Engineer: The target is a DUF402 domain-containing protein from Actinomycetes.

Target sequence: MTGTAEGTGSRIRVQKRKWALPGGDGPRLATEWDARVLGTDAFGTWLFCAEGETHRRSDGRPLVVPSDGVQLMPASGWWAAWWWRKEHWIGVDICTPPVLDAAGWSYVDLELDLARLADGTVLLVDEDEFEQAITEYRLPSEVITAARAEAASLRGRLADAAEPVVAAGWQWLQLV

Starting minibinder: PTLTDAQLKSYGIEMDKSAAIVKANPGDEKLEKLVVDYFKGVVDKYPGNEYLKVLYQKMKDDIKAN

This is the structural model for those sequences.
């Protein structure tokens, strides 16, 4: 759990992007926000957003954060995930591996999500939107393969009551 | 529009009840379509609410479980 004094509590920009057609301007910004850096562990970097904060959507409308939550930028893999205090649930975005650079964190959402509910139920969410995105944006075959593999892997991991990353996220959230 | 905590809870209850009604009437494709379409409209009204989308997916999965 322990972060360095310089890294703990600092703010960092996060940019959630959406896929764009090849040859365009690259992945388009969909939502951005500033998050509090909590620290780093073997799973990756943990960020925090508080209930009532505003995430800025590209269409100009604010998205009001409905609950305190921590977000994992995992050390590896095609995902990023939230642990939400309200309703005690985990939301997983299947996405390009999150990247940290001078502008902050960024990742490209692939329209495929998972949820782990408080009772342990694991759902695959928006499968039809993922299938539509494949066609609409002509996702490269390697991206499709990586997204499906990660979703299948995480579905199994999140269904396991003993999955260590599940407990890790709740432990980080308890500190805020 | 922003969905309040009370509205979210109410929609969750409504979805659970509606799924139960559809499951009690197996083969009634018209009833299933009415329920699925109605709640699709609710989700579309609140596009920024991720938990509402999850509850809707759960409802659809429940309806189709055998």
């Amino acid at each position: 759990m322990t972060g360095t004094a310089e890294g703990t509590g600092s703010r960092i920009r996060v940019q959630k992007r959406k896929w764009a057609l090849p040859g365009g301007d690259g992945p388009r910004l969909a939502t951005e926000w500033d998050a509090r850096v909590l620290g780093t562990d073997a799973f990756g970097t943990w960020l925090f957003c508080a209930e009532g904060e505003t995430h800025r959507r590209s269409d100009g409308r604010p998205l009001v954060v409905p609950s305190d939550g921590v977000q994992l930028m995992p050390a590896s893999g095609w995902w990023a995930a939230w642990w939400w205090r309200k309703e005690h649930w985990i939301g997983v975005d299947i996405c390009t591996p999150p990247v940290l650079d001078a502008a902050g964190w960024s990742y490209v959402d692939l329209e495929l999500d998972l949820a782990r509910l408080a009772d342990g139920t694991v759902l695959l969410v928006d499968e039809d939107e993922f299938e539509q995105a494949i066609t609409e944006y002509r996702l490269p075959s390697e991206v499709i393969t990586a997204a499906r593999a990660e979703a299948a892997s995480l579905r199994g991991r999140l269904a396991d009551a003993a999955e260590p990353v599940v407990a890790a996220g709740w432990q980080w959230l308890q500190l805020v | 529009p922003t969905l309040t905590d009370a509205q979210l809870k109410s929609y969750g209850i409504e979805m659970d009840k509606s799924a139960a009604i559809v499951k009690a009437n197996p083969g009634d494709e018209k009833l299933e379509k009415l329920v699925v379409d109605y709640f699709k409209g609710v989700v579309d009204k609140y596009p920024g609410n991720e938990y509402l989308k999850v509850l809707y997916q759960k409802m659809k999965d429940d309806i189709k479980a055998n």

Analyst: All structures and binding outcomes here are computed, not measured.

Engineer: What do Y11L, G12D and Y51R do to the starting binder?

Analyst: Predicted binding is much weaker, with no reliable bound arrangement. Binder positions 11 and 12 have no lasting target contact, whereas Y51, on helix 3, rests against target E87 and W89. Losing that aromatic ring may matter, but so may disturbing helix 1.

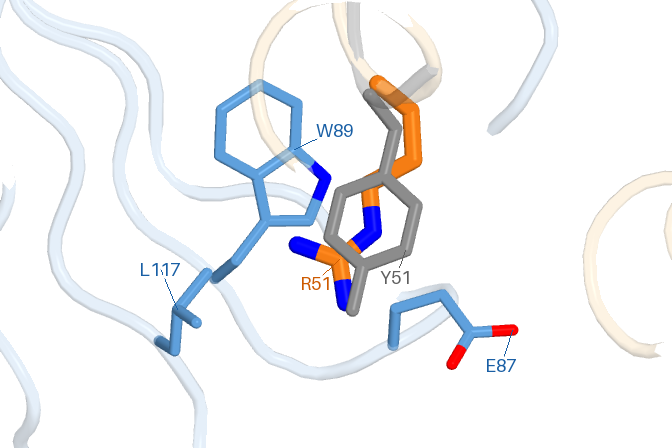
Y51R overlaid on the baseline's pose near target E87, W89 and L117, with the old side chain gray, the new one orange and target residues blue. In every panel, a dashed line is a polar contact in that particular model; the text goes by what most predictions agree on, which may be fewer bonds.

Engineer: How about E50L, Y51R, K58E and D61R?

Analyst: Predicted binding is greatly reduced, and no convincing complex forms. All sit on helix 3, where E50 and Y51 lie against target W89, K58 meets target L117 and L123, and D61 grazes that same L123. No single mutation can be blamed.

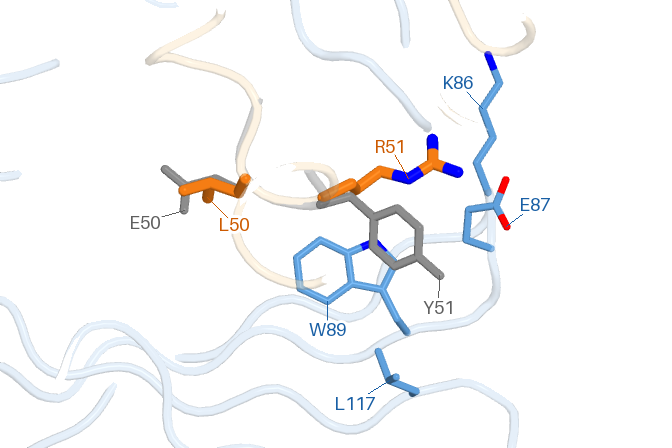
Y51R and E50L overlaid on the baseline's pose near target E87 and W89.

Engineer: And D5Y, E50R, Y51S and K53Y?

Analyst: This candidate is expected to be a far weaker binder, with its placement unresolved. Tyrosine cannot keep binder D5's salt bridge to target K86, and serine offers target W89 little surface. Either could contribute, as could the changes at 50 and 53.

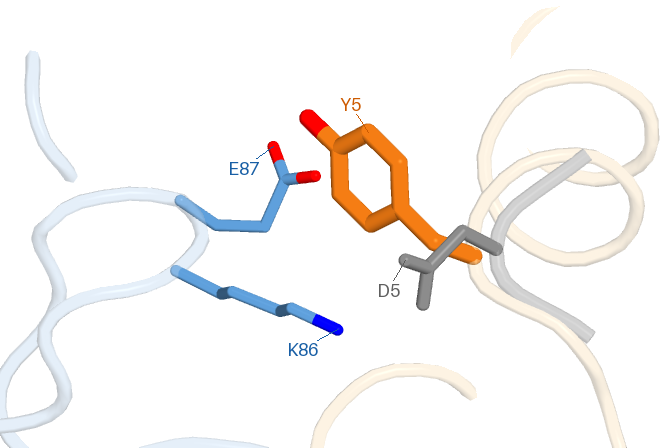
D5Y overlaid on the baseline's pose beside target K86 and E87.

Engineer: What about D5Y with Q57M and D61M?

Analyst: The modelled interaction gets much weaker, and the docking is uncertain. Binder Y51 is intact, but the charge that pairs with target K86 is gone again. Methionines also replace polar residues beside target V125 and L123, so the salt bridge is only one suspect.

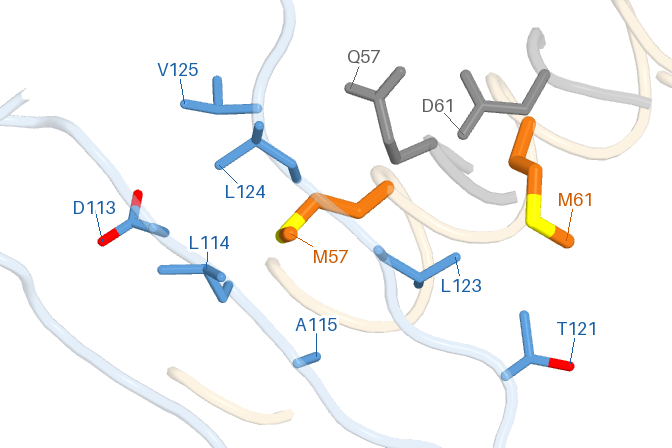
Q57M and D61M near target L123, L124 and V125.

Engineer: What happens with L3I, E32A, E50F and Y51R?

Analyst: Predicted binding is essentially unchanged, so the baseline stays. Binder F50 trades contact with target W89 for G91, D113 and A115, while R51 still meets W89, reaches P66 and forms a salt bridge with E87. Binder K53 gains a bridge to target E129 and L55 meets W89, but K58 leaves L123. Gains and losses may cancel, and Y51 is evidently replaceable in some combinations.

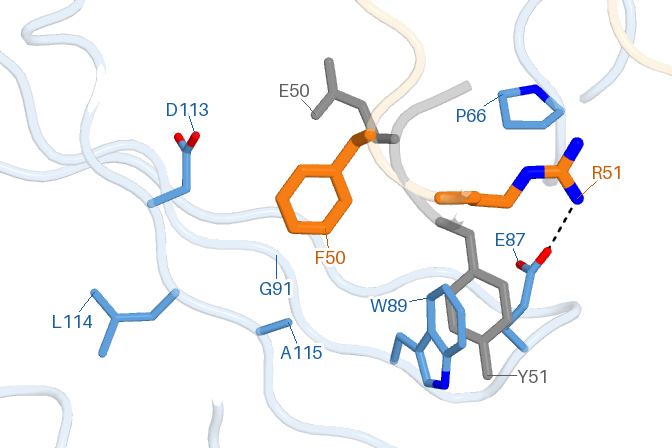
Y51R and E50F near target P66, E87, W89, D113 and A115.

Engineer: How does a candidate with L3I, E14Q and P47E fare?

Analyst: Predicted binding is improved, and all three mutations enter the baseline. The binder's loop proline had no stable contact, but E47 forms salt bridges with target R57 and R61. An acid suits these arginines and is the likeliest explanation, although I3 and Q14, which make no consistent contact, could help indirectly.

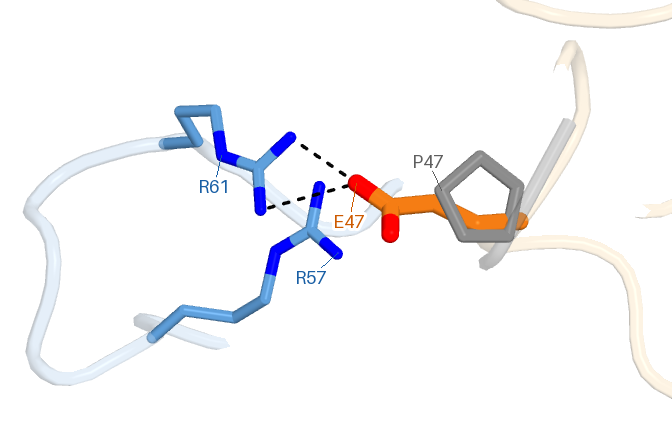
P47E beside target R57 and R61.

Engineer: What do E50L, Y51I and D61S do on that baseline?

Analyst: They make predicted binding far weaker, leaving no dependable bound structure. Leucine removes the binder's acid near target D113, which should ease repulsion, but isoleucine lacks the flat ring that Y51 sets against target W89. Hydrophobic character alone seems insufficient here.

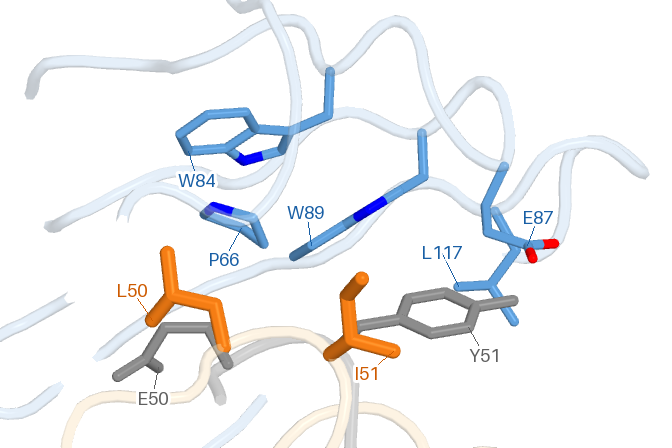
Y51I and E50L near target E87, W89 and L117.

Engineer: And P1M, E47D, E50W and Y51A?

Analyst: Predicted binding is reduced. The shorter binder D47 keeps the bridge to target R61 but loses R57. Binder W50 lies against target G91 and A115 instead of W89, and A51 retains W89 but loses E87. New contacts from binder L55 and Q57 apparently fail to compensate.

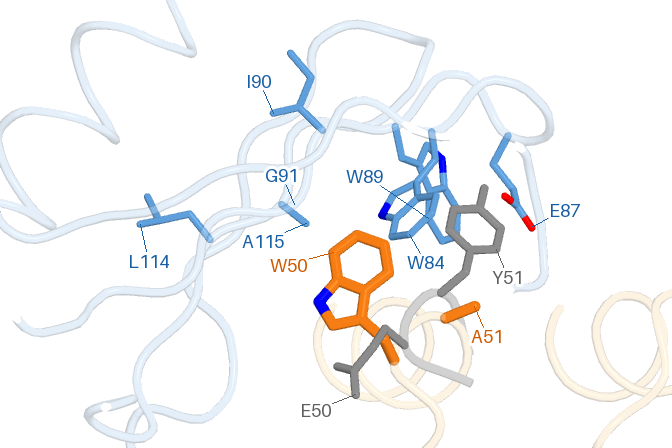
E50W and Y51A near target E87, W89, G91 and A115.

Engineer: What follows from T2I, D16T, K17E and E50K?

Analyst: The modelled interaction gets stronger, and this becomes the baseline. Binder E50 sat near target D113, acid against acid. K50 keeps the packing on target W89 and bridges to D93, though it approaches the positive K16. Binder I2 adds a hydrophobic contact with target V64, and K53 pairs with target E129, while positions 16 and 17 stay off the interface. The charge reversal plausibly helps, but I2 may share the credit.

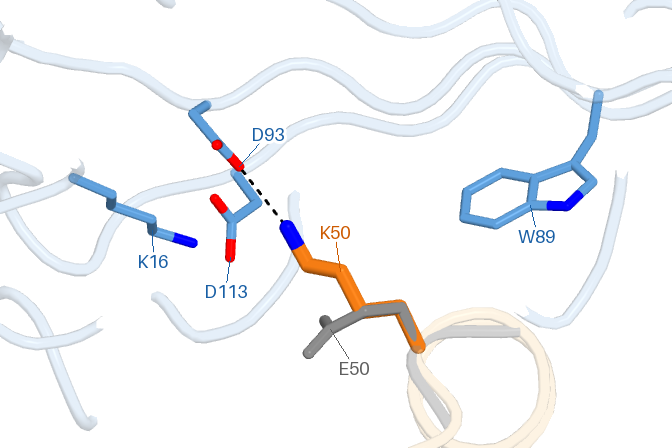
E50K among target K16, W89, D93 and D113.

Engineer: How about K50F, Y51A and Q57E?

Analyst: Predicted binding is sharply reduced, with no trustworthy docking. Phenylalanine cannot bridge to target D93, alanine removes the ring beside target W89, and glutamate puts a charge against the nonpolar target L123 and V125. Each could be costly.

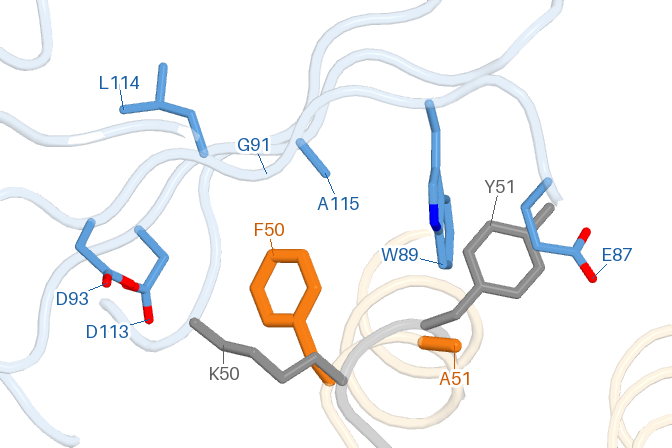
K50F and Y51A near target E87, W89, D93 and D113.

Engineer: What about I21K, L34A and V54A?

Analyst: This is expected to be a stronger binder, and all three are carried forward. Binder V54 pressed against target W89 and A115, whereas A54 only brushes A115, L117, L123 and V125. Less bulk may let helix 3 settle better: binder K50 now also bridges to target D113, and Y51 reaches L117. Positions 21 and 34 show no persistent target contact, but their contribution cannot be separated.

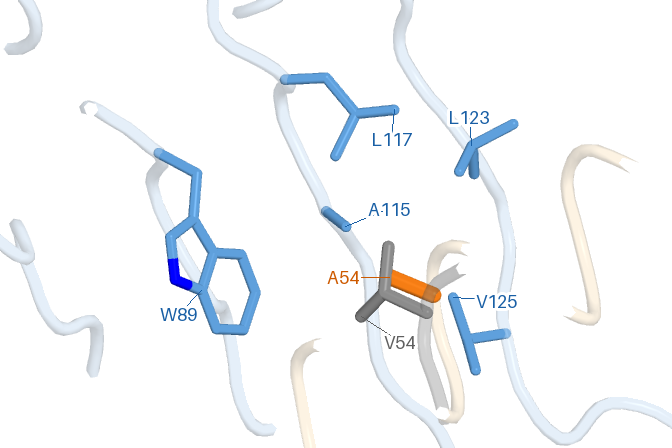
V54A near target W89, A115, L117, L123 and V125.

Engineer: And I2L, E47T, Y51R and A54L?

Analyst: The modelled interaction gets far weaker, and the binder finds no clear position. Threonine lacks the charge for target R57 and R61, and leucine may crowd the space around binder position 54. The side chains meeting target V64 and W89 change too.

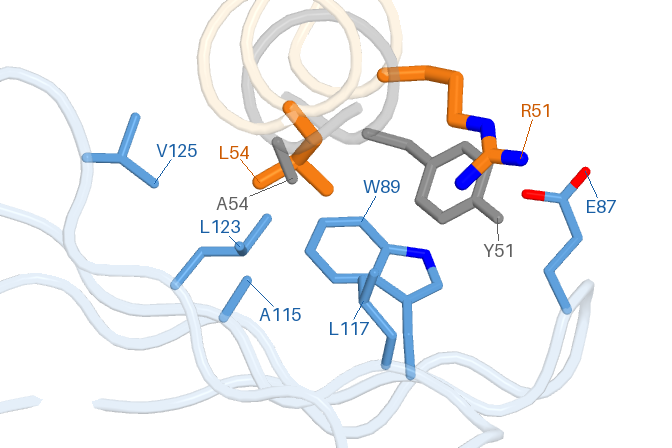
A54L and Y51R near target E87, W89, A115 and L117.

Engineer: What do K50R, Y51A and A54G do?

Analyst: Predicted binding is much weaker, without a credible complex. Arginine preserves the charge facing target D93 and D113, but alanine strips the ring from beside target W89, and glycine may loosen the binder's helix 3.

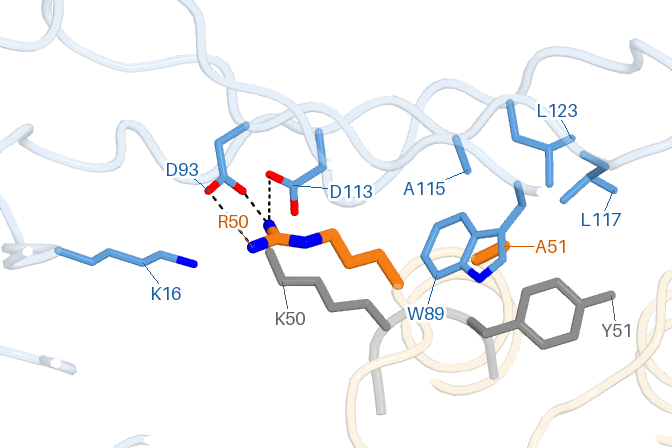
K50R and Y51A near target W89, D93, D113 and L117.

Engineer: How do E47V, K50N and A54I fare?

Analyst: Predicted binding is greatly reduced. Binder V47 merely grazes target R61, and N50 keeps target W89 but loses the bridges to D93 and D113. Binder K53 also loses target E129. Although I54 packs against target W89, A115 and V125, that apparently cannot replace the charge pairs.

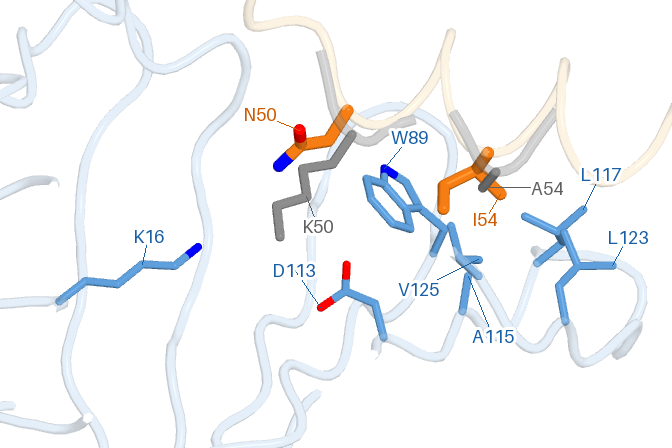
A54I and K50N near target W89, D113, A115 and V125.

Engineer: What about D5N, K50H and Y51V?

Analyst: The candidate is expected to be a much weaker binder, and its placement is unclear. Asparagine and mostly neutral histidine probably give up the bridges to target K86, D93 and D113, while valine offers target W89 less surface than tyrosine.

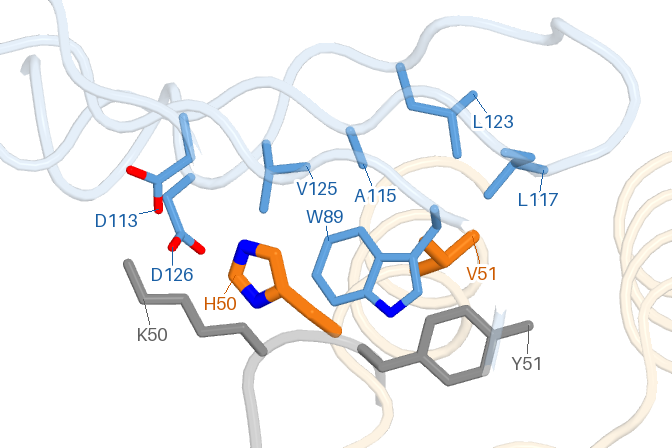
K50H and Y51V near target W89, D113 and L117.

Engineer: And K50R, A54R and K58F?

Analyst: The modelled interaction gets much weaker, with no settled arrangement. Binder R54 brings bulk and charge to a hydrophobic patch, and F58 replaces the flexible lysine lying on target L117 and L123. K50R never appears alone, so its own effect remains unknown.

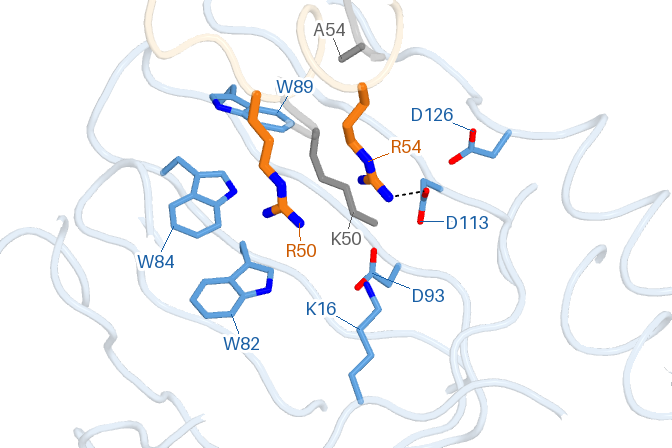
K50R and A54R near target K16, W89, D93 and D113.

Engineer: Which design comes out best?

Analyst: The baseline carrying T2I, L3I, E14Q, D16T, K17E, I21K, L34A, P47E, E50K and V54A. Its predicted binding is far stronger than the starting design's, and its interface is modelled with confidence.

Final sequence: PIITDAQLKSYGIQMTESAAKVKANPGDEKLEKAVVDYFKGVVDKYEGNKYLKALYQKMKDDIKAN

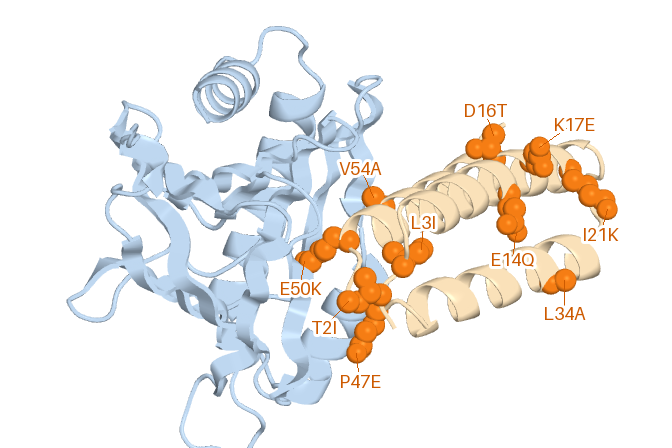
The final complex, with the target pale blue, the binder pale orange and side chains that differ from the start as orange spheres.

Engineer: What does this target want from a binder?

Analyst: The predictions favor matched charges around a hydrophobic patch. On the binder, that means glutamate at 47 for target R57 and R61, lysine at 50 for D93 and D113, lysine at 53 for D126 and E129, and aspartate at 5 for K86.

For packing, they favor tyrosine at 51 against target E87, W89 and L117, a small alanine at 54, and isoleucine at 2 for target V64. Binder Q57 and K58 lie along target L117, L123, L124 and V125.

They disfavor removing those charges, shortening the acid at 47, and placing bulky residues or glycine at 54. No candidate replacing Y51 improves predicted binding, though one with arginine holds level. Because mutations always come in groups, each of these preferences is an inference.